The target is a two-component transcriptional regulator from Caballeronia, possibly a single domain of it.

Target sequence: MAIVLVVDDEPAISSSLSFLLHDVGHEVLTASNGAEALELAEQRNPAVVVSDWLMPVMGGAELRRAFARNSVLCSVPFIFMSGTAHSGETQGTAFLQKPFDVAELLEALAECLRNRAHADPYPR

Starting nanobody (VHH) binder, numbered sequentially like the target: QVQLQESGGGSVQPGGSLTLSCAASGYTDEILIMGWFRQAPGKENEGVAAIVDLFDYITYADSVKGRFTISRDNAKDTVYLRMNSLKPEDTAIYYCASQSDKKGVHDYFTYWGQGTQVTVSS

Predicted starting complex, target first:
């Protein structure tokens, strides 16, 4: 069980993901934009962020950079949901190309949590 | 607003089968998640099965896995619960429920049917 922060400006997507992730045993926080996501993360310290890549005002890349600048949140891994293929994955970041299966999401989430539990001491 | 109506309840002996139906009406294009819940006498309401439309995700309570099957028709206005190998502990009022698209952490179901009684007795 972990705290998962879901960031998506479409209520249908965020509600459906929240139900699904809660059903598999996680506590889920939802945010509709990057500013709300950052505020929730500062208060709740989620173990992983599942975020849309393209969002108005603050996109996924900008949100990731904001987390990286925060001494508490800089080690929080991200899973991005994107309509386009992405190459050059970096540590702590994964991309799921839409449309993706539930199994792909859950596998990416499990990997993020496994790596975090492998005693990443957060050297930032 | 969405209205939900359950049907198909009744009495059966242990080992029997029933199929419940839930017809949705009103503004049904707001429905994202459909589920079945049950409440036995003197017990709290518990989730039985649910289907999440956007991800084709189906889930069951551990107590009914392998015996119950949730399904939805292509029009997405009717959800079914096929119940096989029924046990006395399955006796309950069964409720259909659906989720609104409201933002919220733990309030996934806002529309509820009136319930249909299922009784399994030897």
């Amino acid at each position: 069980m972990a705290i998962v922060l879901v960031v998506d400006d479409e209520p249908a997507i965020s509600s459906s993901l929240s139900f699904l992730l809660h059903d598999v045993g996680h506590e889920v926080l939802t945010a509709s934009n990057g500013a709300e996501a950052l505020e929730l993360a500062e208060q709740r310290n989620p173990a992983v962020v599942v975020s849309d890549w393209l969002m108005p005002v603050m996109g996924g890349a900008e949100l990731r950079r904001a987390f990286a600048r925060n001494s508490v949140l800089c080690s929080v891994p991200f899973i991005f949901m994107s309509g386009t293929a992405h190459s050059g994955e970096t540590q702590g970041t994964a991309f799921l190309q839409k449309p993706f299966d539930v199994a792909e999401l859950l596998e990416a989430l499990a990997e993020c949590l496994r790596n975090r539990a492998h005693a990443d001491p957060y050297p930032r | 607003q969405v209205q939900l109506q359950e049907s198909g309840g009744g009495s059966v002996q242990p080992g029997g089968s029933l199929t419940l139906s839930c017809a949705a009406s009103g503004y049904t294009d707001e429905i994202l998640i459909m589920g079945w819940f049950r409440q036995a006498p003197g017990k709290e309401n518990e989730g039985v099965a649910a289907i999440v439309d956007l991800f084709d995700y189906i889930t069951y309570a551990d107590s009914v896995k392998g015996r119950f099957t949730i399904s939805r028709d292509n029009a997405k206005d009717t959800v079914y619960l096929r119940m096989n190998s029924l046990k006395p502990e399955d006796t309950a009022i069964y409720y259909c429920a659906s989720q609104s698209d409201k933002k919220g952490v733990h309030d996934y179901f806002t529309y509820w049917g009136q319930g249909t009684q299922v009784t399994v007795s030897s």

All structures and binding outcomes described here come from calculation, and none has been measured.

## Mutant 1: L54M and F55W

Changing the binder's CDR2 residues L54 and F55 to methionine and tryptophan leaves predicted affinity about the same. L54 rests against target I13 and S16, whereas M54 reaches only S16. F55 lies on a largely hydrophobic patch formed by target S16, L17, L20, F100 and V102. W55 covers much the same surface, but trades side-chain packing against F100 for a hydrogen bond to its backbone and adds contact with target D101. Elsewhere, binder Y108 loses its hydrogen bond to target S18. The gains and losses may offset each other, and the starting design remains the current lead.

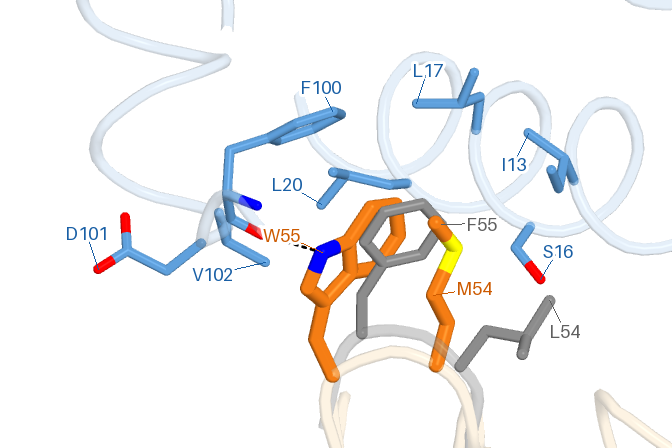
L54M and F55W near target I13, S16, L17, L20, F100, D101 and V102, with old side chains gray, new ones orange and target residues blue. These views use one predicted model apiece and draw its polar contacts as dashes; a bond that most other predictions lack is treated as absent in the text.

## Mutant 2: I33W

With I33W in CDR1, predicted affinity falls sharply. Binder I33 sits against target F19, a phenylalanine on a helix. The mutant cannot be placed on the target with confidence, so the contacts of W33 are unknown. A plausible reading is that the space beside F19 suits a compact side chain and cannot hold an indole. I33 is retained.

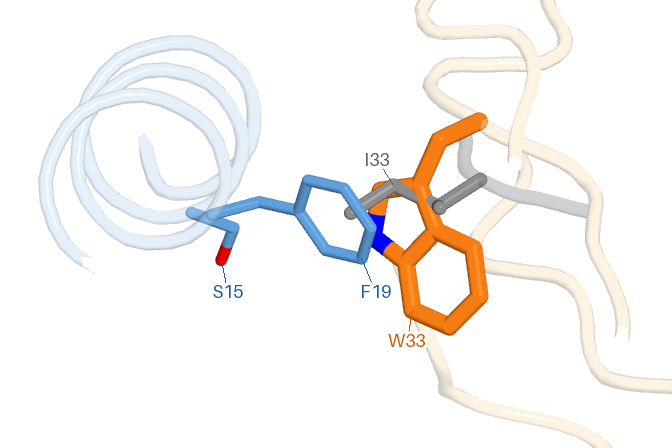
I33W shown with target S15 and F19.

## Mutant 3: D53L

The CDR2 change D53L is favored by the calculation. Neither aspartate nor leucine makes steady contact with the target here. Binder T59 and Y108 also stop packing against target F19 and S18, respectively, so the contacts do not explain the gain. Removing a charge next to the interface residues V52, L54 and F55 may influence how the binder's loop sits. This mutant becomes the current lead.

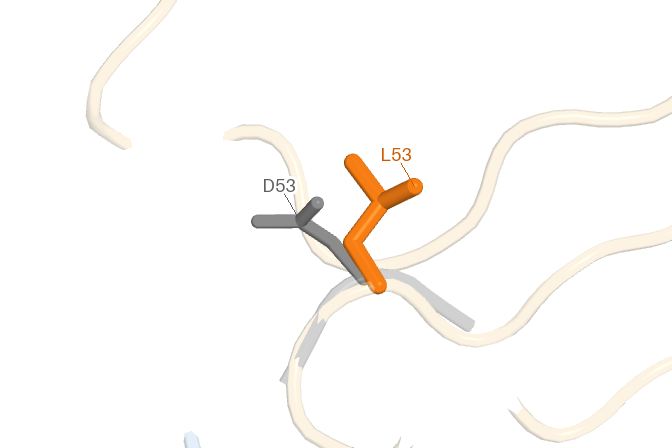
Close-up of D53L, with no target residue near enough to be drawn.

## Mutant 4: F55G and F109S

Combining F55G in CDR2 with F109S in CDR3 ranks far lower than the current lead. In the lead, binder F55 covers the patch around target L17, L20 and F100, while binder F109 lies against target F19. The mutant has no reliable modelled position. Glycine and serine offer almost none of a phenyl ring's nonpolar surface, which probably accounts for the result, though the share due to each is unknown. Both changes are dropped.

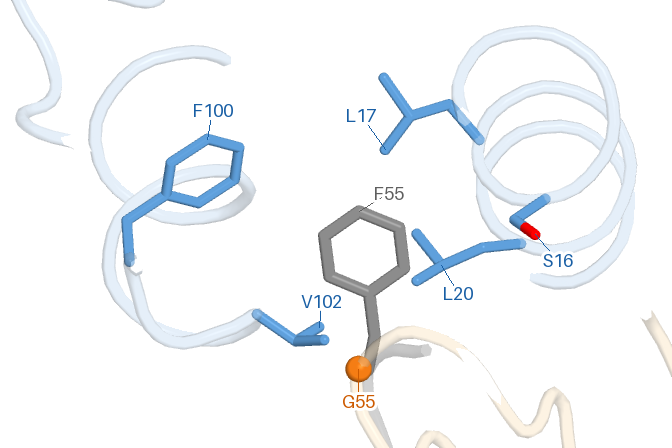
F55G laid onto the earlier design's pose, with target S16, L17, L20, F100 and V102.

## Mutant 5: A50W

Predicted affinity is lower when A50, in the binder's CDR2, becomes tryptophan. The alanine only grazes target F19 in the current lead, and W50 makes fuller contact with it. That added contact does not bring a better outcome, perhaps because the large ring crowds a site where binder I33, V52 and F109 already meet F19. The lead keeps A50.

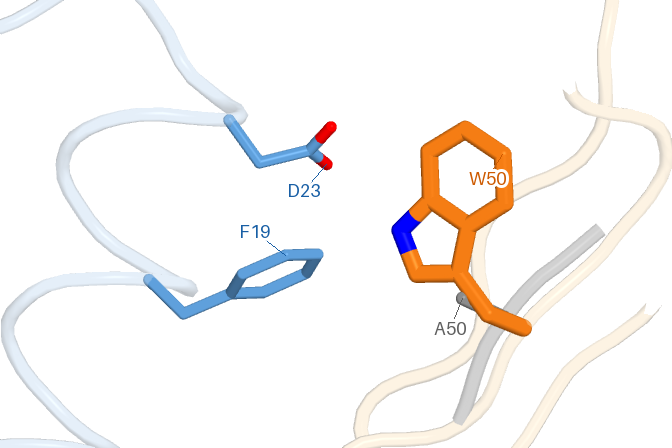
A50W beside target F19 and D23.

## Mutant 6: Y57R and Y108T

The calculation strongly disfavors Y57R in CDR2 paired with Y108T in CDR3. In the current lead, binder Y57 leans on target L20, D23 and V102 and hydrogen-bonds to D23. Binder Y108 hydrogen-bonds to the backbone of target S15. Arginine could in principle pair with D23, but it lacks tyrosine's aromatic ring, and threonine is much shorter than the residue it replaces. The modelled complex is too uncertain to show which difference matters, and neither change is kept.

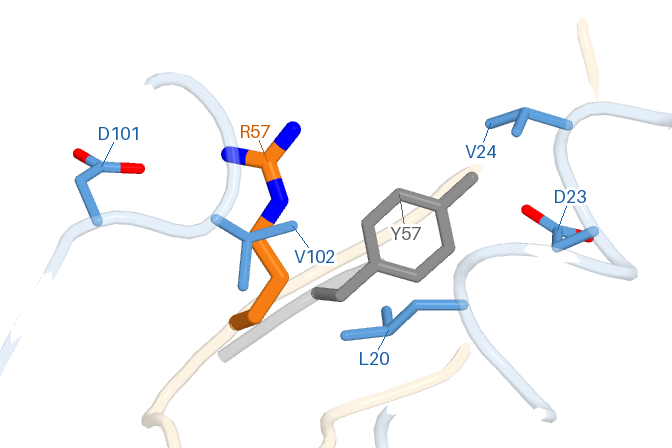
Y57R with target L20, D23, V24, D101 and V102.

## Mutant 7: V105H

V105H, in CDR3, leaves predicted affinity essentially unchanged. Neither side chain touches the target consistently, which suggests that this position contributes little directly to the interface. Binder T59 regains contact with target F19 without a clear benefit. The current lead stays as it is.

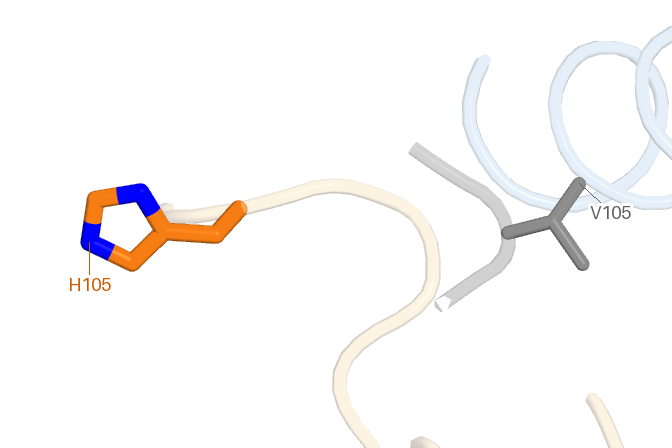
V105H with the old binder laid onto the new pose and no target residue near enough to be drawn.

## Mutant 8: Y108H and T110D

Predicted affinity rises with the two CDR3 changes Y108H and T110D. Binder H108 gives up the tyrosine's hydrogen bond to the backbone of target S15 and forms no steady contact in its place. Position 110 has no steady target contact before or after. These contacts do not account for the improvement, which might arise from the shape or charge of the loop. Neither change can be credited alone, and both are carried forward in the new lead.

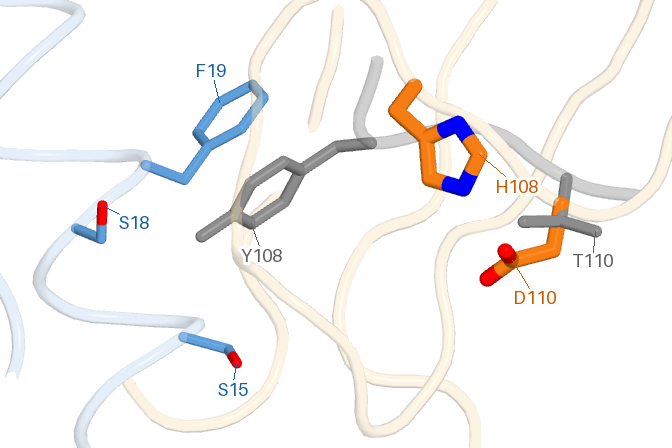
Y108H and T110D shown with target S15, S18 and F19.

## Mutant 9: D101F and G104S

The mutant carrying D101F and G104S in the binder's CDR3 ranks lower than the current lead. Binder D101 only brushes target A12, whereas F101 settles against P11 and A12. The backbone of binder G104 hydrogen-bonds to target S18, but S104 has no steady contact, and binder H106 gains a bond to S18 instead. Glycine may permit a loop shape that serine hinders, although the loss of the aspartate could also be responsible. Both changes are set aside.

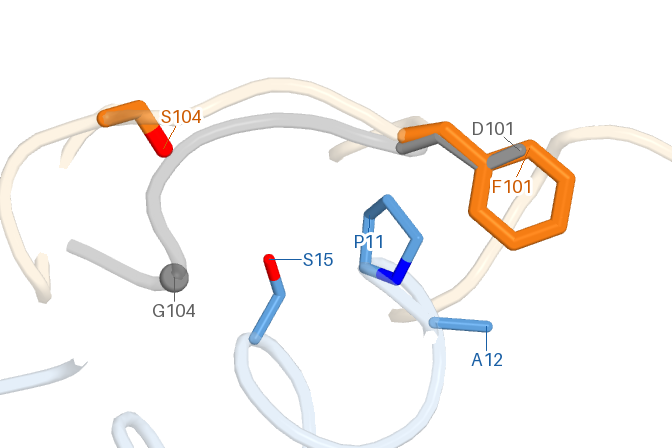
D101F and G104S near target P11, A12 and S15.

## Mutant 10: F55Q

On its own, the CDR2 change F55Q makes predicted affinity fall steeply. Binder Q55 still reaches target L17, L20 and V102, but loses the contacts F55 makes with S16 and F100. A flexible side chain with a polar amide is probably a poor match for this nonpolar patch. That reading fits the tolerance of tryptophan in mutant 1 and the large drop in the mutant containing glycine. F55 stays.

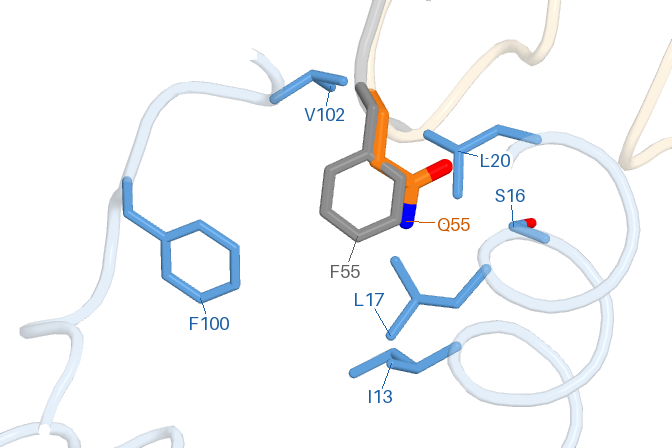
F55Q with target I13, S16, L17, L20, F100 and V102.

## Mutant 11: I33L

The conservative CDR1 change I33L is disfavored by the calculation. Leucine still contacts target F19, but binder F109 loses its contact with that ring while binder T59 gains one. Since the two isomers are alike in size and hydrophobicity, the result suggests that branching matters to the fit around F19. The drop is smaller than with tryptophan, and the current lead keeps isoleucine.

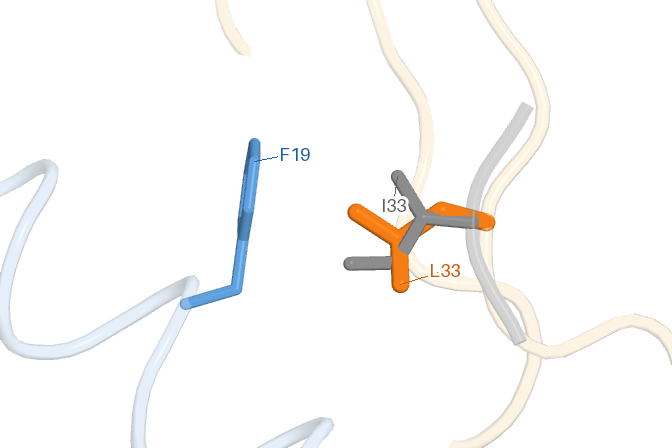
I33L against target F19.

## Mutant 12: Y57M and F109V

With Y57M in CDR2 and F109V in CDR3, predicted affinity is much lower. In the current lead, binder Y57 contacts target L20, D23, V24 and V102 and hydrogen-bonds to D23, while binder F109 meets target F19. The calculation finds no dependable arrangement for the mutant. Both replacements are hydrophobic, but neither is aromatic and methionine lacks the hydroxyl, so hydrophobicity alone appears insufficient at one or both sites. Neither change is adopted.

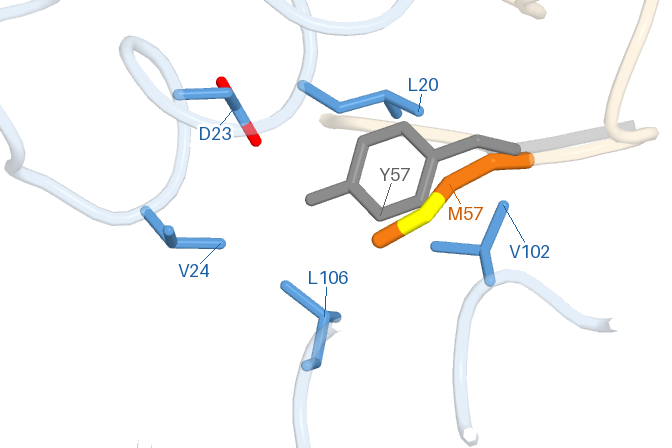
Y57M with target L20, D23, V24, V102 and L106.

## Mutant 13: Y57H

The single CDR2 change Y57H ranks far below the current lead. Binder H57 preserves the hydrogen bond to target D23 and the contact with L20, but no longer packs against D23, V24 or V102. The hydrogen bond is therefore not enough, and the larger, less polar ring of tyrosine probably supplies important packing. Y57 is retained.

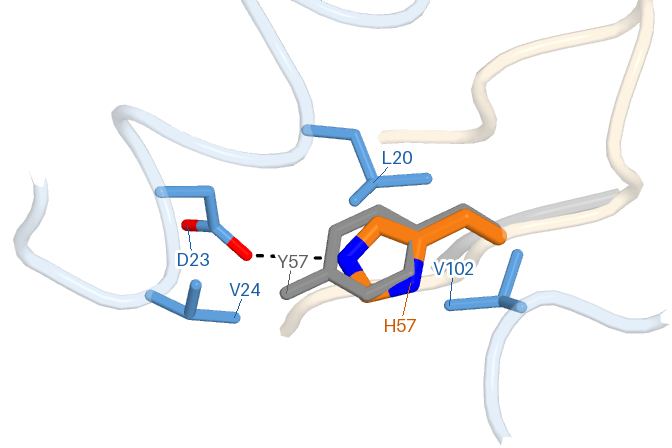
Y57H beside target L20, D23, V24 and V102.

## Mutant 14: I33M and Y57G

Predicted affinity falls a long way when I33M in CDR1 accompanies Y57G in CDR2. Methionine replaces the branched side chain facing target F19, and glycine removes the ring that spans target L20, D23, V24 and V102. The mutant's placement is too uncertain to assign contacts. Single changes at each position have already been disfavored, so either could contribute. The current lead is unchanged.

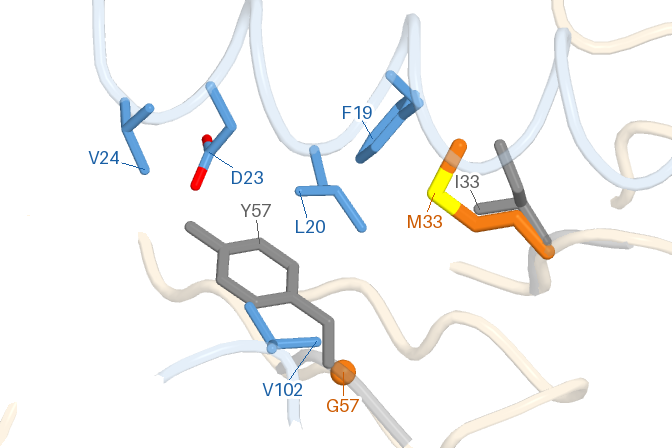
Y57G and I33M laid onto the earlier design's pose, with target F19, L20, D23, V24 and V102.

## Mutant 15: L32S and H106F

L32S in CDR1 together with H106F in CDR3 gives lower predicted affinity. Binder L32 rests on target A12, whereas S32 only skims A12, S15 and S16. Binder H106 lies against target F19 and H22 and hydrogen-bonds to H22 and to the backbone of F19 and D23. F106 keeps the packing but cannot form these side-chain bonds. Binder T59 gains contact with target F19. The lost hydrogen bonds, the looser contact at A12, or both may explain the decline, and neither change is kept.

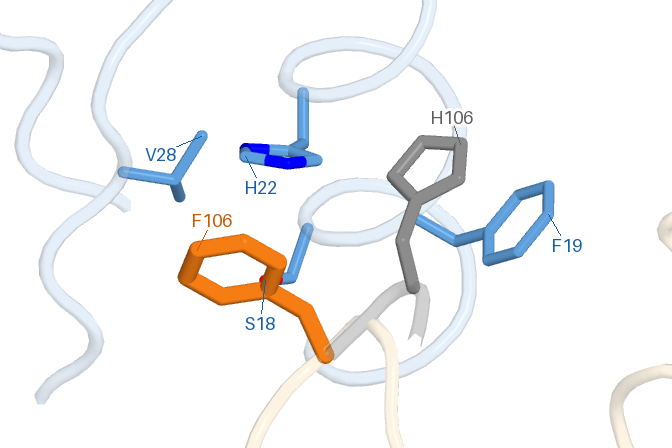
H106F with the old binder laid onto the new pose, near target S18, F19, H22 and V28.

## Final design

The best design overall is mutant 8, which carries D53L, Y108H and T110D. Its predicted affinity is much higher than that of the starting design, and its interface is modelled with moderate confidence.

Final sequence: QVQLQESGGGSVQPGGSLTLSCAASGYTDEILIMGWFRQAPGKENEGVAAIVLLFDYITYADSVKGRFTISRDNAKDTVYLRMNSLKPEDTAIYYCASQSDKKGVHDHFDYWGQGTQVTVSS

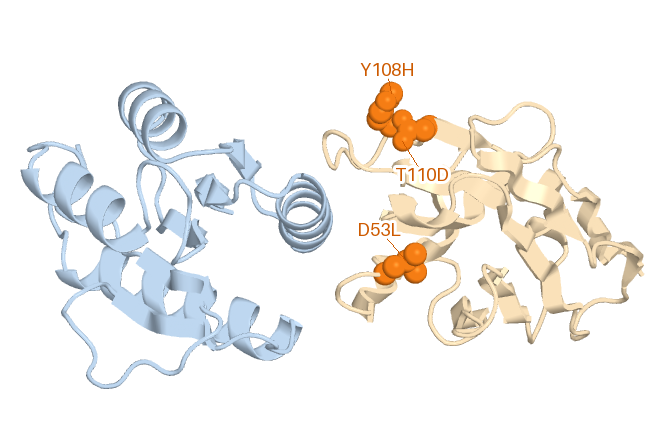
The whole final complex, with the target pale blue, the binder pale orange and side chains that differ from the start as orange spheres.

## What the predictions favor

The predictions favor a binder that covers the helical surface from target A12 to V24, along with nearby F100 and V102. CDR2 supplies the clearest requirements. Binder position 55 prefers a large aromatic side chain over target L17, L20 and F100, and position 57 prefers tyrosine, which combines nonpolar packing with a hydrogen bond to target D23. Around target F19, the calculation favors isoleucine at binder position 33 and alanine over tryptophan at 50.

Binder L32, G104, H106 and F109 also look worth keeping, although they are changed only in pairs. They provide, respectively, nonpolar contact with target A12, a backbone bond to S18, a hydrogen-bonding ring beside H22 and an aromatic partner for F19.

The changes to avoid are smaller or more polar replacements at binder positions 55 and 57, and added bulk beside target F19. The predicted gains come from L53 and the H108/D110 pair, none of which touches the target steadily, so loop positions next to the contact residues also merit exploration.